# Side-chain swaps in a minibinder against a DUF7674 domain-containing protein

Target, a DUF7674 domain-containing protein: MLDQYEVPVYIAGRMPQLKMNDKDIYQSMQALTDYTKRMALEHNFKMVEKCLGLVERIYDKGTALVKNAVENIFIFSFSSMRMLCNIVEWRMVQSYMPAGLYALYIQQVLCSKD

Starting binder: GKTRKELKEELAFSQEMLRYDQNKQAAWFRMLAKAKPGSKTAKAVENAIASRKGAIGQPQADVASLKAQL

Here is the predicted structure of the unmutated complex.
Amino acid sequence: MLDQYEVPVYIAGRMPQLKMNDKDIYQSMQALTDYTKRMALEHNFKMVEKCLGLVERIYDKGTALVKNAVENIFIFSFSSMRMLCNIVEWRMVQSYMPAGLYALYIQQVLCSKD
Amino acid sequence: GKTRKELKEELAFSQEMLRYDQNKQAAWFRMLAKAKPGSKTAKAVENAIASRKGAIGQPQADVASLKAQL
Repeated sequence: MLDQYEVPVYIAGRMPQLKMNDKDIYQSMQALTDYTKRMALEHNFKMVEKCLGLVERIYDKGTALVKNAVENIFIFSFSSMRMLCNIVEWRMVQSYMPAGLYALYIQQVLCSKD
Repeated sequence: GKTRKELKEELAFSQEMLRYDQNKQAAWFRMLAKAKPGSKTAKAVENAIASRKGAIGQPQADVASLKAQL
């Protein structure tokens, strides 16, 4: 399993352009979230797909604490990403979103409508 | 109007998005088959399937329309 102390190192090893020095699990997940949003707005959808795949692997391998951080920081941010994207950009993000992450997103959307 | 090159690019994009959406739906059915009925995972996957039920029709229609224009 991938624990909270391993996640920043895991991200840094796959995306060294993200400065993970001294970040905890929540700060590292927020940084990955912000980067994914920036890449979507810059139309770098190859990088968006890479970021989403990395988050999926972190979620799948993660302890319960790590899974919770993914849900509450990364997946929760998709409502703000929807507001930043035009219809074409948002359609691309949704299509690139892995099946498991998309299910988490929709669950959050349905809960917020209630 | 749109050039033939623009139409071909739009078609390739729509076909790619359709493929991703179809693969995701297949992945959801596989996840549902492995999940305990009534579990949090099963419910989340069922909701995702229901949410996208009509959405996959739009990419299919876009592909058909673009093919007809070419």

All structures and outcomes here are computed predictions, not laboratory measurements.

## Trial 1

How does the starting binder, the first baseline, respond to M31H/A44M, one swap in each helix?

Result: Predicted affinity falls sharply. Binder M31 only grazes target A99 and G100, and binder A44 grazes target A103 and Q107. The variant has no reliable bound arrangement. Methionine may crowd a spot that suits alanine's small methyl group, though M31H could also be responsible.

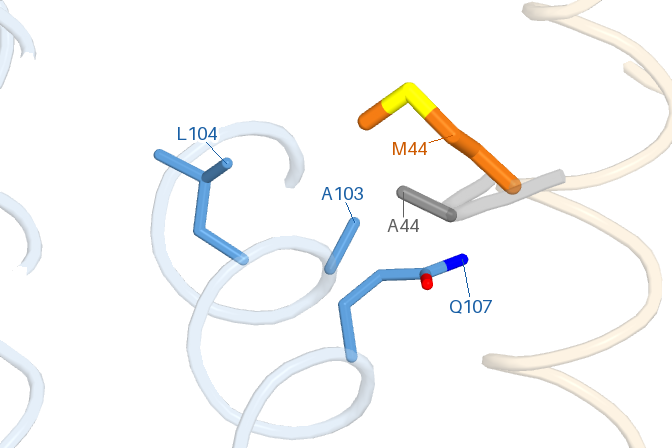
A44M beside target A103, L104 and Q107, with the old side chain gray, the new one orange and target residues blue. Each close-up shows one of several predicted models, with close polar atoms joined by dashes; the text follows the consensus of the predictions, so the two can differ.

## Trial 2

What does A44K/Q58H do in the binder's second helix?

Result: The pair is computed to be strongly unfavorable. In the baseline, Q58 brushes target R91, much as A44 brushes target A103 and Q107. After the swaps, the binder cannot be placed with confidence. Lysine is long and charged, so crowding at position 44 is again plausible.

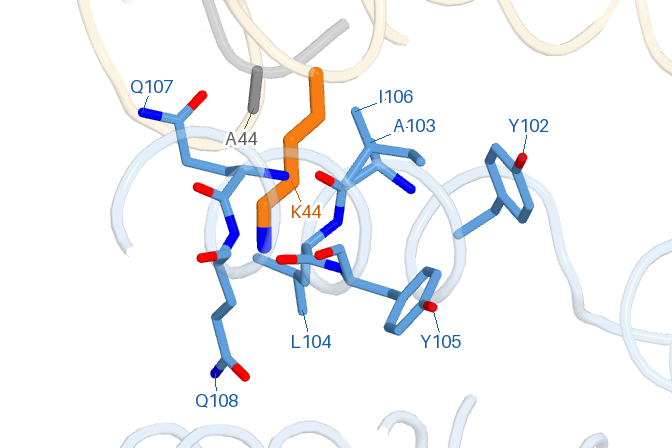
A44K near target A103 and Q107, with the variant laid onto the baseline's pose.

## Trial 3

How do the neighboring binder swaps A44Q/V45L fare?

Result: They underperform badly in silico, and the starting binder remains the baseline. Both enlarge residues that lightly touch target A103, and no dependable complex emerges. Hydrophobic, charged and polar replacements for A44 share this outcome, which suggests a size limit, although each comes with a second swap.

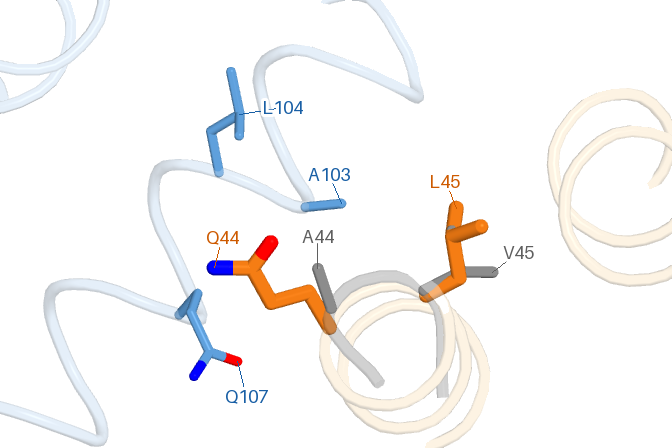
A44Q/V45L near target A103, L104 and Q107, with the variant laid onto the baseline's pose.

## Trial 4

What is the effect of R52N, in the binder's second helix?

Result: The swap is predicted to be harmless but brings no clear gain, so it is not kept. Binder R52 rests against the ring of target Y102, which the shorter asparagine hardly reaches. That packing seems to matter little in this baseline.

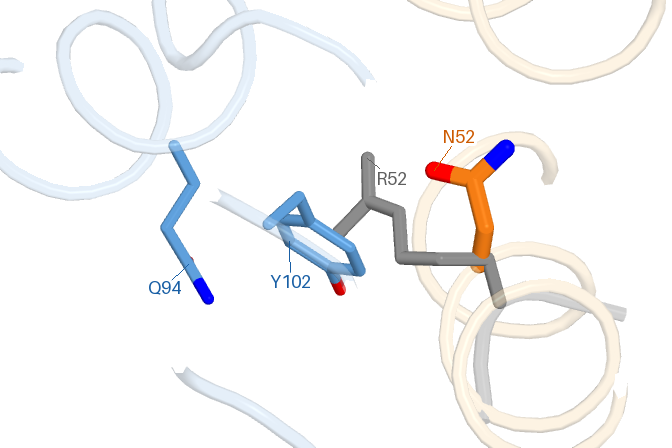
R52N beside target Q94 and Y102.

## Trial 5

What happens with P59W, farther along the same helix?

Result: Predicted affinity rises greatly, and P59W joins the baseline. Proline makes no lasting contact, whereas tryptophan lies against target R91 and hydrogen-bonds to target S95. Its broad indole ring suits an arginine side chain and carries an NH donor, and removing proline may also steady the helix. Elsewhere, binder D21 gains packing with target S95, while binder R52 bonds to the backbone of target R91 and leans on target Q94.

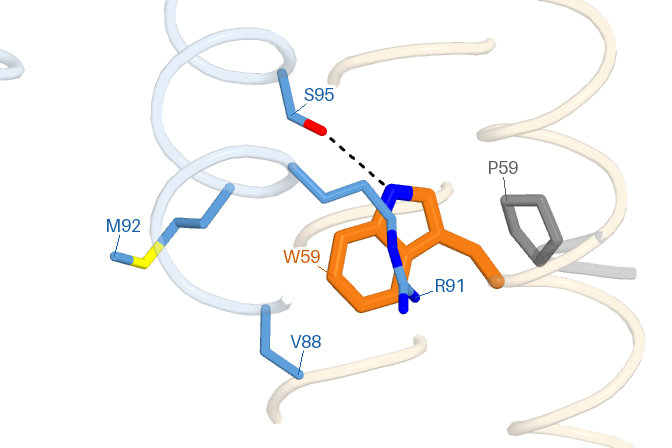
P59W with target V88, R91, M92 and S95.

## Trial 6

How does the binder fare with Y20V/R52M, one swap per helix?

Result: Predicted affinity is lower, and neither swap is kept. Binder Y20 hydrogen-bonds to target E49 and nestles against target E49, S95 and Y96; valine merely skims S95. Binder M52 still meets target Y102 but lacks arginine's contacts with target R91, Q94 and S95. Both swaps remove hydrogen-bonding groups, and new contacts between binder S51 and target Y102 apparently do not compensate.

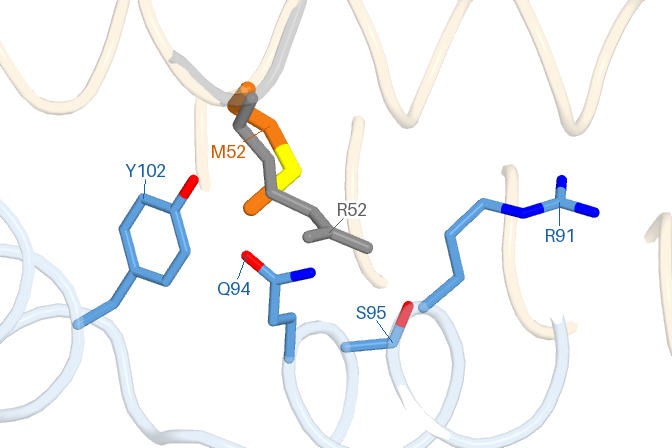
R52M with target R91, Q94, S95 and Y102.

## Trial 7

What does S51F do in the middle of the binder's second helix?

Result: It is predicted to be very harmful and is set aside. Serine sits against target I106, but phenylalanine meets target Q94, S95 and Y102 as the whole binder shifts. Binder A48, R52 and W59 find new contacts, while the first helix loses Y20's packing with target E49, D21's with target S95, and K24's bond to the backbone of target Q94. The ring may not fit the original pose among these neighbors.

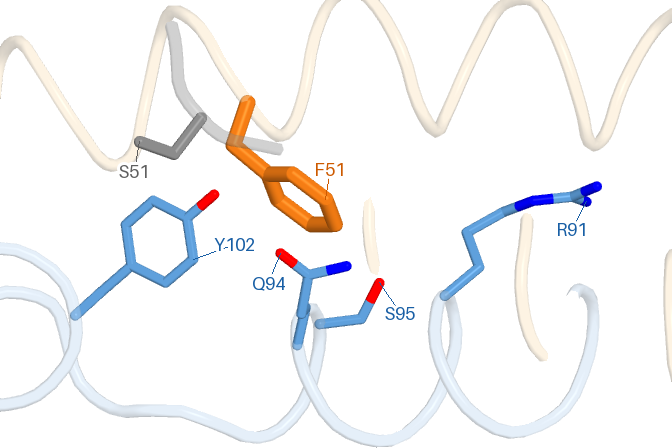
S51F near target R91, Q94, S95 and Y102, with the old binder laid onto the new pose.

## Trial 8

What happens when the binder takes S51F/R52N together?

Result: The pair outperforms the baseline in silico, and both swaps are carried forward. Binder F51 keeps serine's contact with target I106 and adds target Y102. Binder N52 gives up all of arginine's steady contacts. Binder K24 gains packing with target S95, although A48, A55 and Q58 of the binder lose some packing.

This variant differs from that of trial 7 only by R52N, so phenylalanine's effect depends on its neighbor. A likely reading is that shortening residue 52 frees room for the ring beside target Y102.

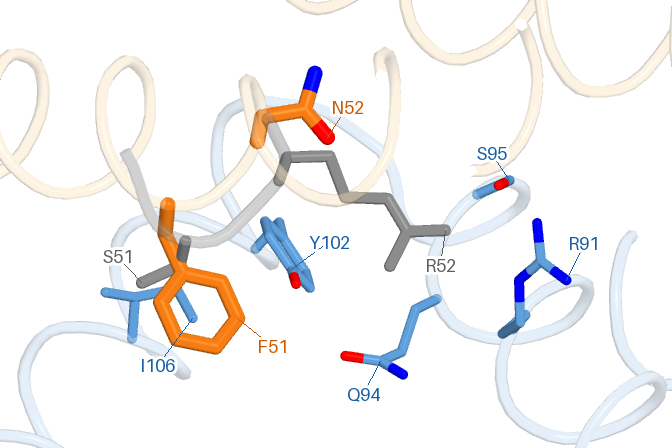
S51F/R52N with target R91, Q94, S95, Y102 and I106.

## Trial 9

How does K24L/A27M, in the binder's first helix, compare with the baseline?

Result: Predicted affinity is far lower, and the baseline stands. Binder K24 hydrogen-bonds to the backbone of target Q94, S95 and M97, at a helix end where exposed carbonyls suit a positive amine. Leucine's side chain cannot make such bonds, and the variant finds no trustworthy pose. Enlarging binder A27, which grazes target A99, may contribute.

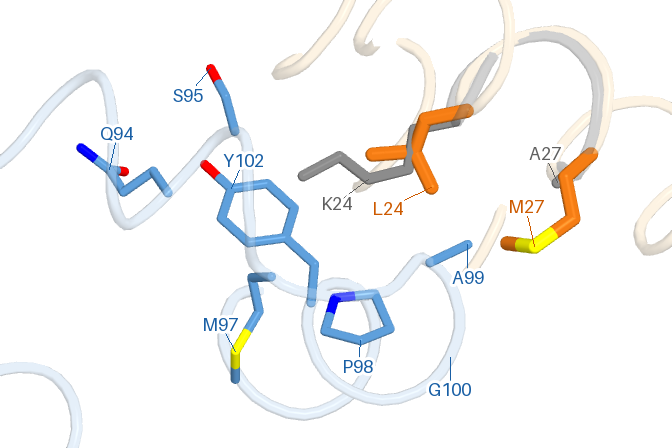
K24L/A27M near target Q94, S95, M97 and A99, with the variant laid onto the baseline's pose.

## Trial 10

What follows from D62I, late in the binder's second helix?

Result: The swap is computed to be highly unfavorable. Binder D62 forms a salt bridge with target R91, which uncharged isoleucine scarcely touches. Binder F13 also loses target V88, while binder A48 regains target Y102. The missing charge pair is the simplest explanation.

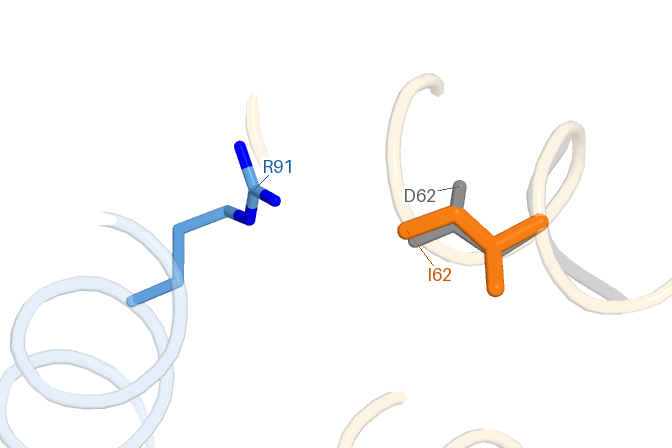
D62I beside target R91.

## Trial 11

What about D62Y at the same binder position?

Result: Predicted affinity falls steeply, so D62 stays. Tyrosine gives up the salt bridge to target R91 and makes no consistent contact in its place. Since neither an aliphatic nor an aromatic side chain substitutes for aspartate, its negative charge probably matters more than bulk.

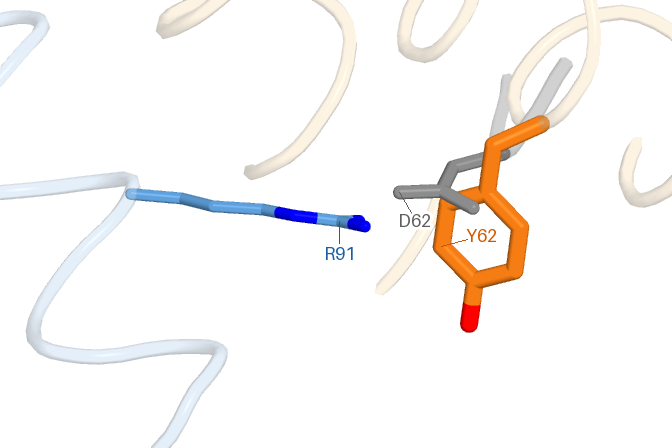
D62Y beside target R91.

## Trial 12

How does the binder respond to M17T/W59Q, which alters both helices?

Result: It underperforms by a wide margin in silico, and the pair is dropped. Binder M17 lies against the hydrophobic side chains of target M92 and Y96, whereas the shorter threonine meets target S95 instead. Binder Q59 only brushes target R91 and S95, without tryptophan's packing or hydrogen bond. Binder K24 trades packing with target S95 for target Y102. Both swaps shrink the nonpolar surface offered to the target, and their effects cannot be separated.

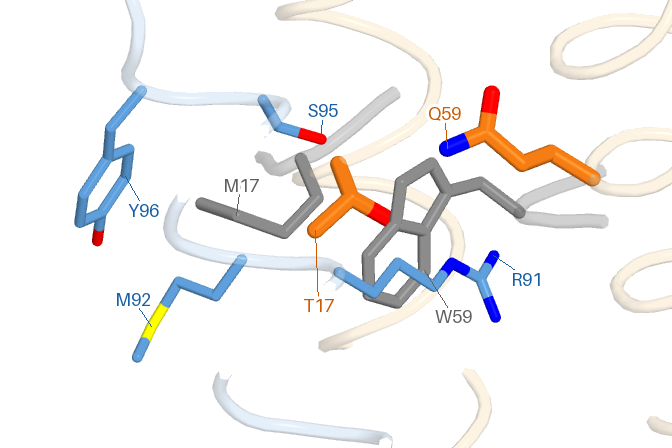
M17T/W59Q with target R91, M92, S95 and Y96.

## Trial 13

What does W28L/F51H do, replacing an aromatic residue in each binder helix?

Result: The pair is predicted to be helpful and enters the baseline. Binder L28 still rests on target A99 but lacks tryptophan's bond to that residue's backbone and its contact with target Y102. Binder H51 keeps target I106 and also releases Y102. Meanwhile, binder K24 gains packing with target Y102, and binder M31 settles onto target A99 and G100. The smaller side chains may let the first helix sit more snugly, but neither swap can be credited alone.

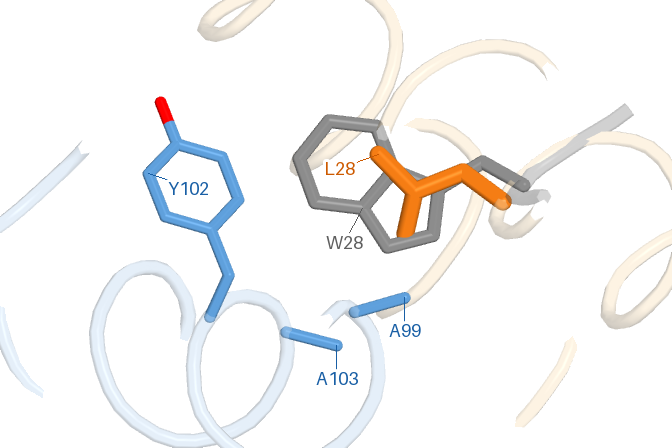
W28L with target A99, Y102 and A103.

## Trial 14

How does K24H/N47A fare, in the binder's first and second helices respectively?

Result: Predicted affinity is much lower, leaving the baseline unchanged. Binder H24 retains the backbone bond to target M97 but not those to target Q94 and S95. Binder N47 rests against target L110, which alanine only skims. Binder L28, A44 and N52 gain contacts, while binder M17, D21 and W59 lose some. Histidine probably lacks the reach and charge to replace lysine, though N47A may share the cost.

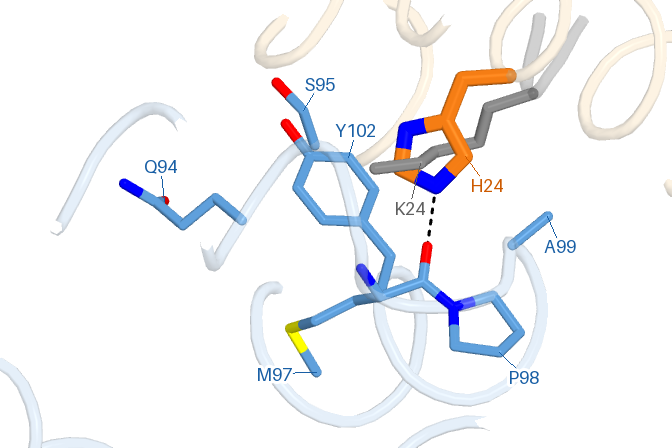
K24H with target Q94, S95, M97, A99 and Y102.

## Trial 15

What is the effect of L28F, in the binder's first helix?

Result: Predicted affinity is essentially unchanged, and L28 stays. Phenylalanine keeps leucine's contact with target A99 and adds target Y102. However, binder M31 loses its packing with target A99 and G100, as does binder K24 with target S95. The gain and losses appear to cancel.

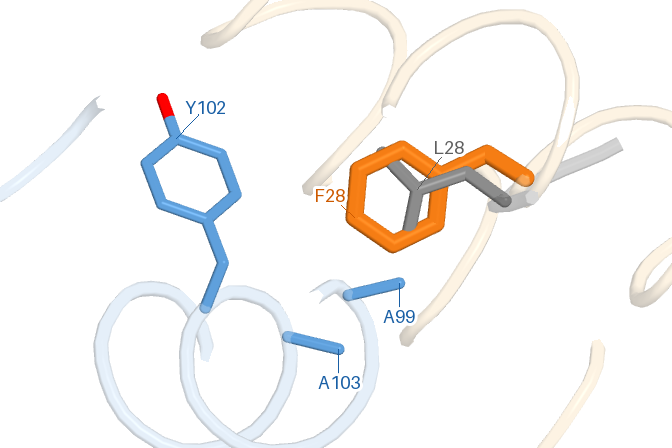
L28F with target A99, Y102 and A103.

## Trial 16

What happens with M31F/N52R, one swap in each binder helix?

Result: The pair is computed to be unfavorable and is not kept. Binder F31 covers target A99 and G100 as methionine does. Binder R52 retains the packing that N52 has with target Y102 in this baseline, and adds hydrogen bonds to target Q94 and Y102. Binder A44 and H51 also gain contacts, while binder K24 loses packing with target S95. These contacts do not readily explain the decline.

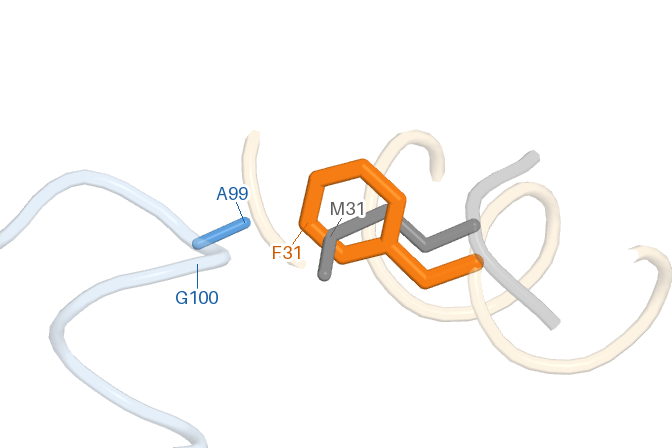
M31F beside target A99 and G100.

## Trial 17

How does M17Y/K24N, in the binder's first helix, compare with the baseline?

Result: Predicted affinity falls a long way, and neither swap is kept. Binder Y17 preserves methionine's contacts with target M92 and Y96 and adds target S95. Binder N24 still bonds to the backbone of target S95 and M97, but loses the bond to target Q94 and packing with target S95 and Y102. Binder Y20 also loses packing with target E49. Asparagine may be too short, although tyrosine's bulk could contribute.

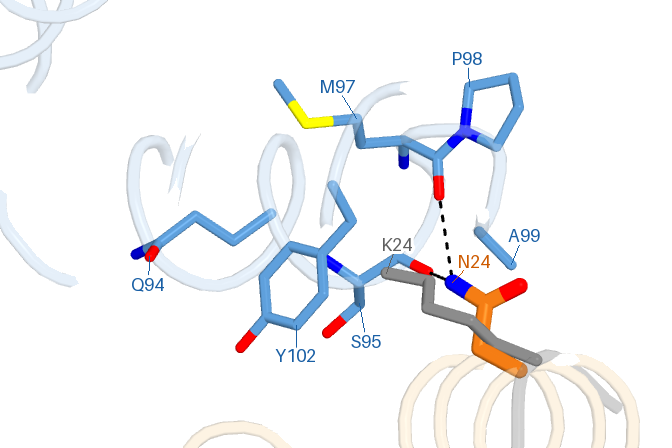
K24N with target Q94, S95, M97, A99 and Y102.

## The best design and what the target wants

The top-ranked variant carries W28L/S51H/R52N/P59W. It far outperforms the starting binder in silico, and its interface is predicted with confidence.

Final binder: GKTRKELKEELAFSQEMLRYDQNKQAALFRMLAKAKPGSKTAKAVENAIAHNKGAIGQWQADVASLKAQL

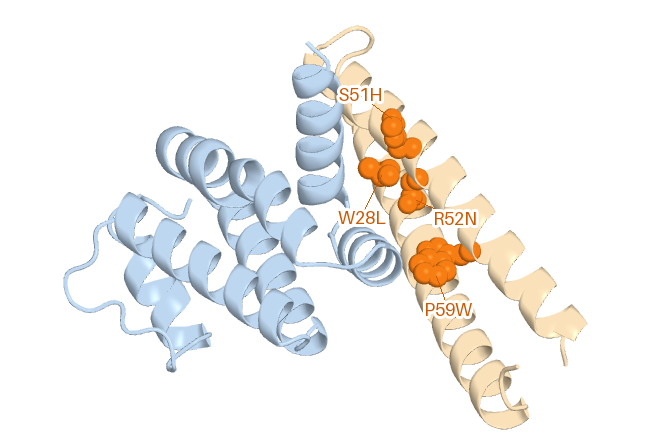
The final complex, with the target pale blue, the binder pale orange and side chains that differ from the start as orange spheres.

On the binder's first helix, the predictions favor a long, positive K24 reaching the backbone of target Q94, S95 and M97. Hydrophobic F13 and M17 cover target V88, M92 and Y96, while binder Y20 and D21 offer hydrogen bonds to target E49 and S95, respectively. Binder L28 and M31 supply nonpolar packing around target A99, with phenylalanine about as good at 28.

On the second helix, single swaps give the clearest support to tryptophan at 59, against target R91 and S95, and aspartate at 62, paired with R91. A ring at binder position 51, against target I106, is favored alongside a short N52. Binder N47 and A48 complete the surface against target L110, Y102 and A103.

The predictions argue against removing the binder's charge at 62 or placing F51 beside R52. They also disfavor enlarging A44, replacing K24, and shortening M17 or Y20, though that evidence comes only from paired swaps.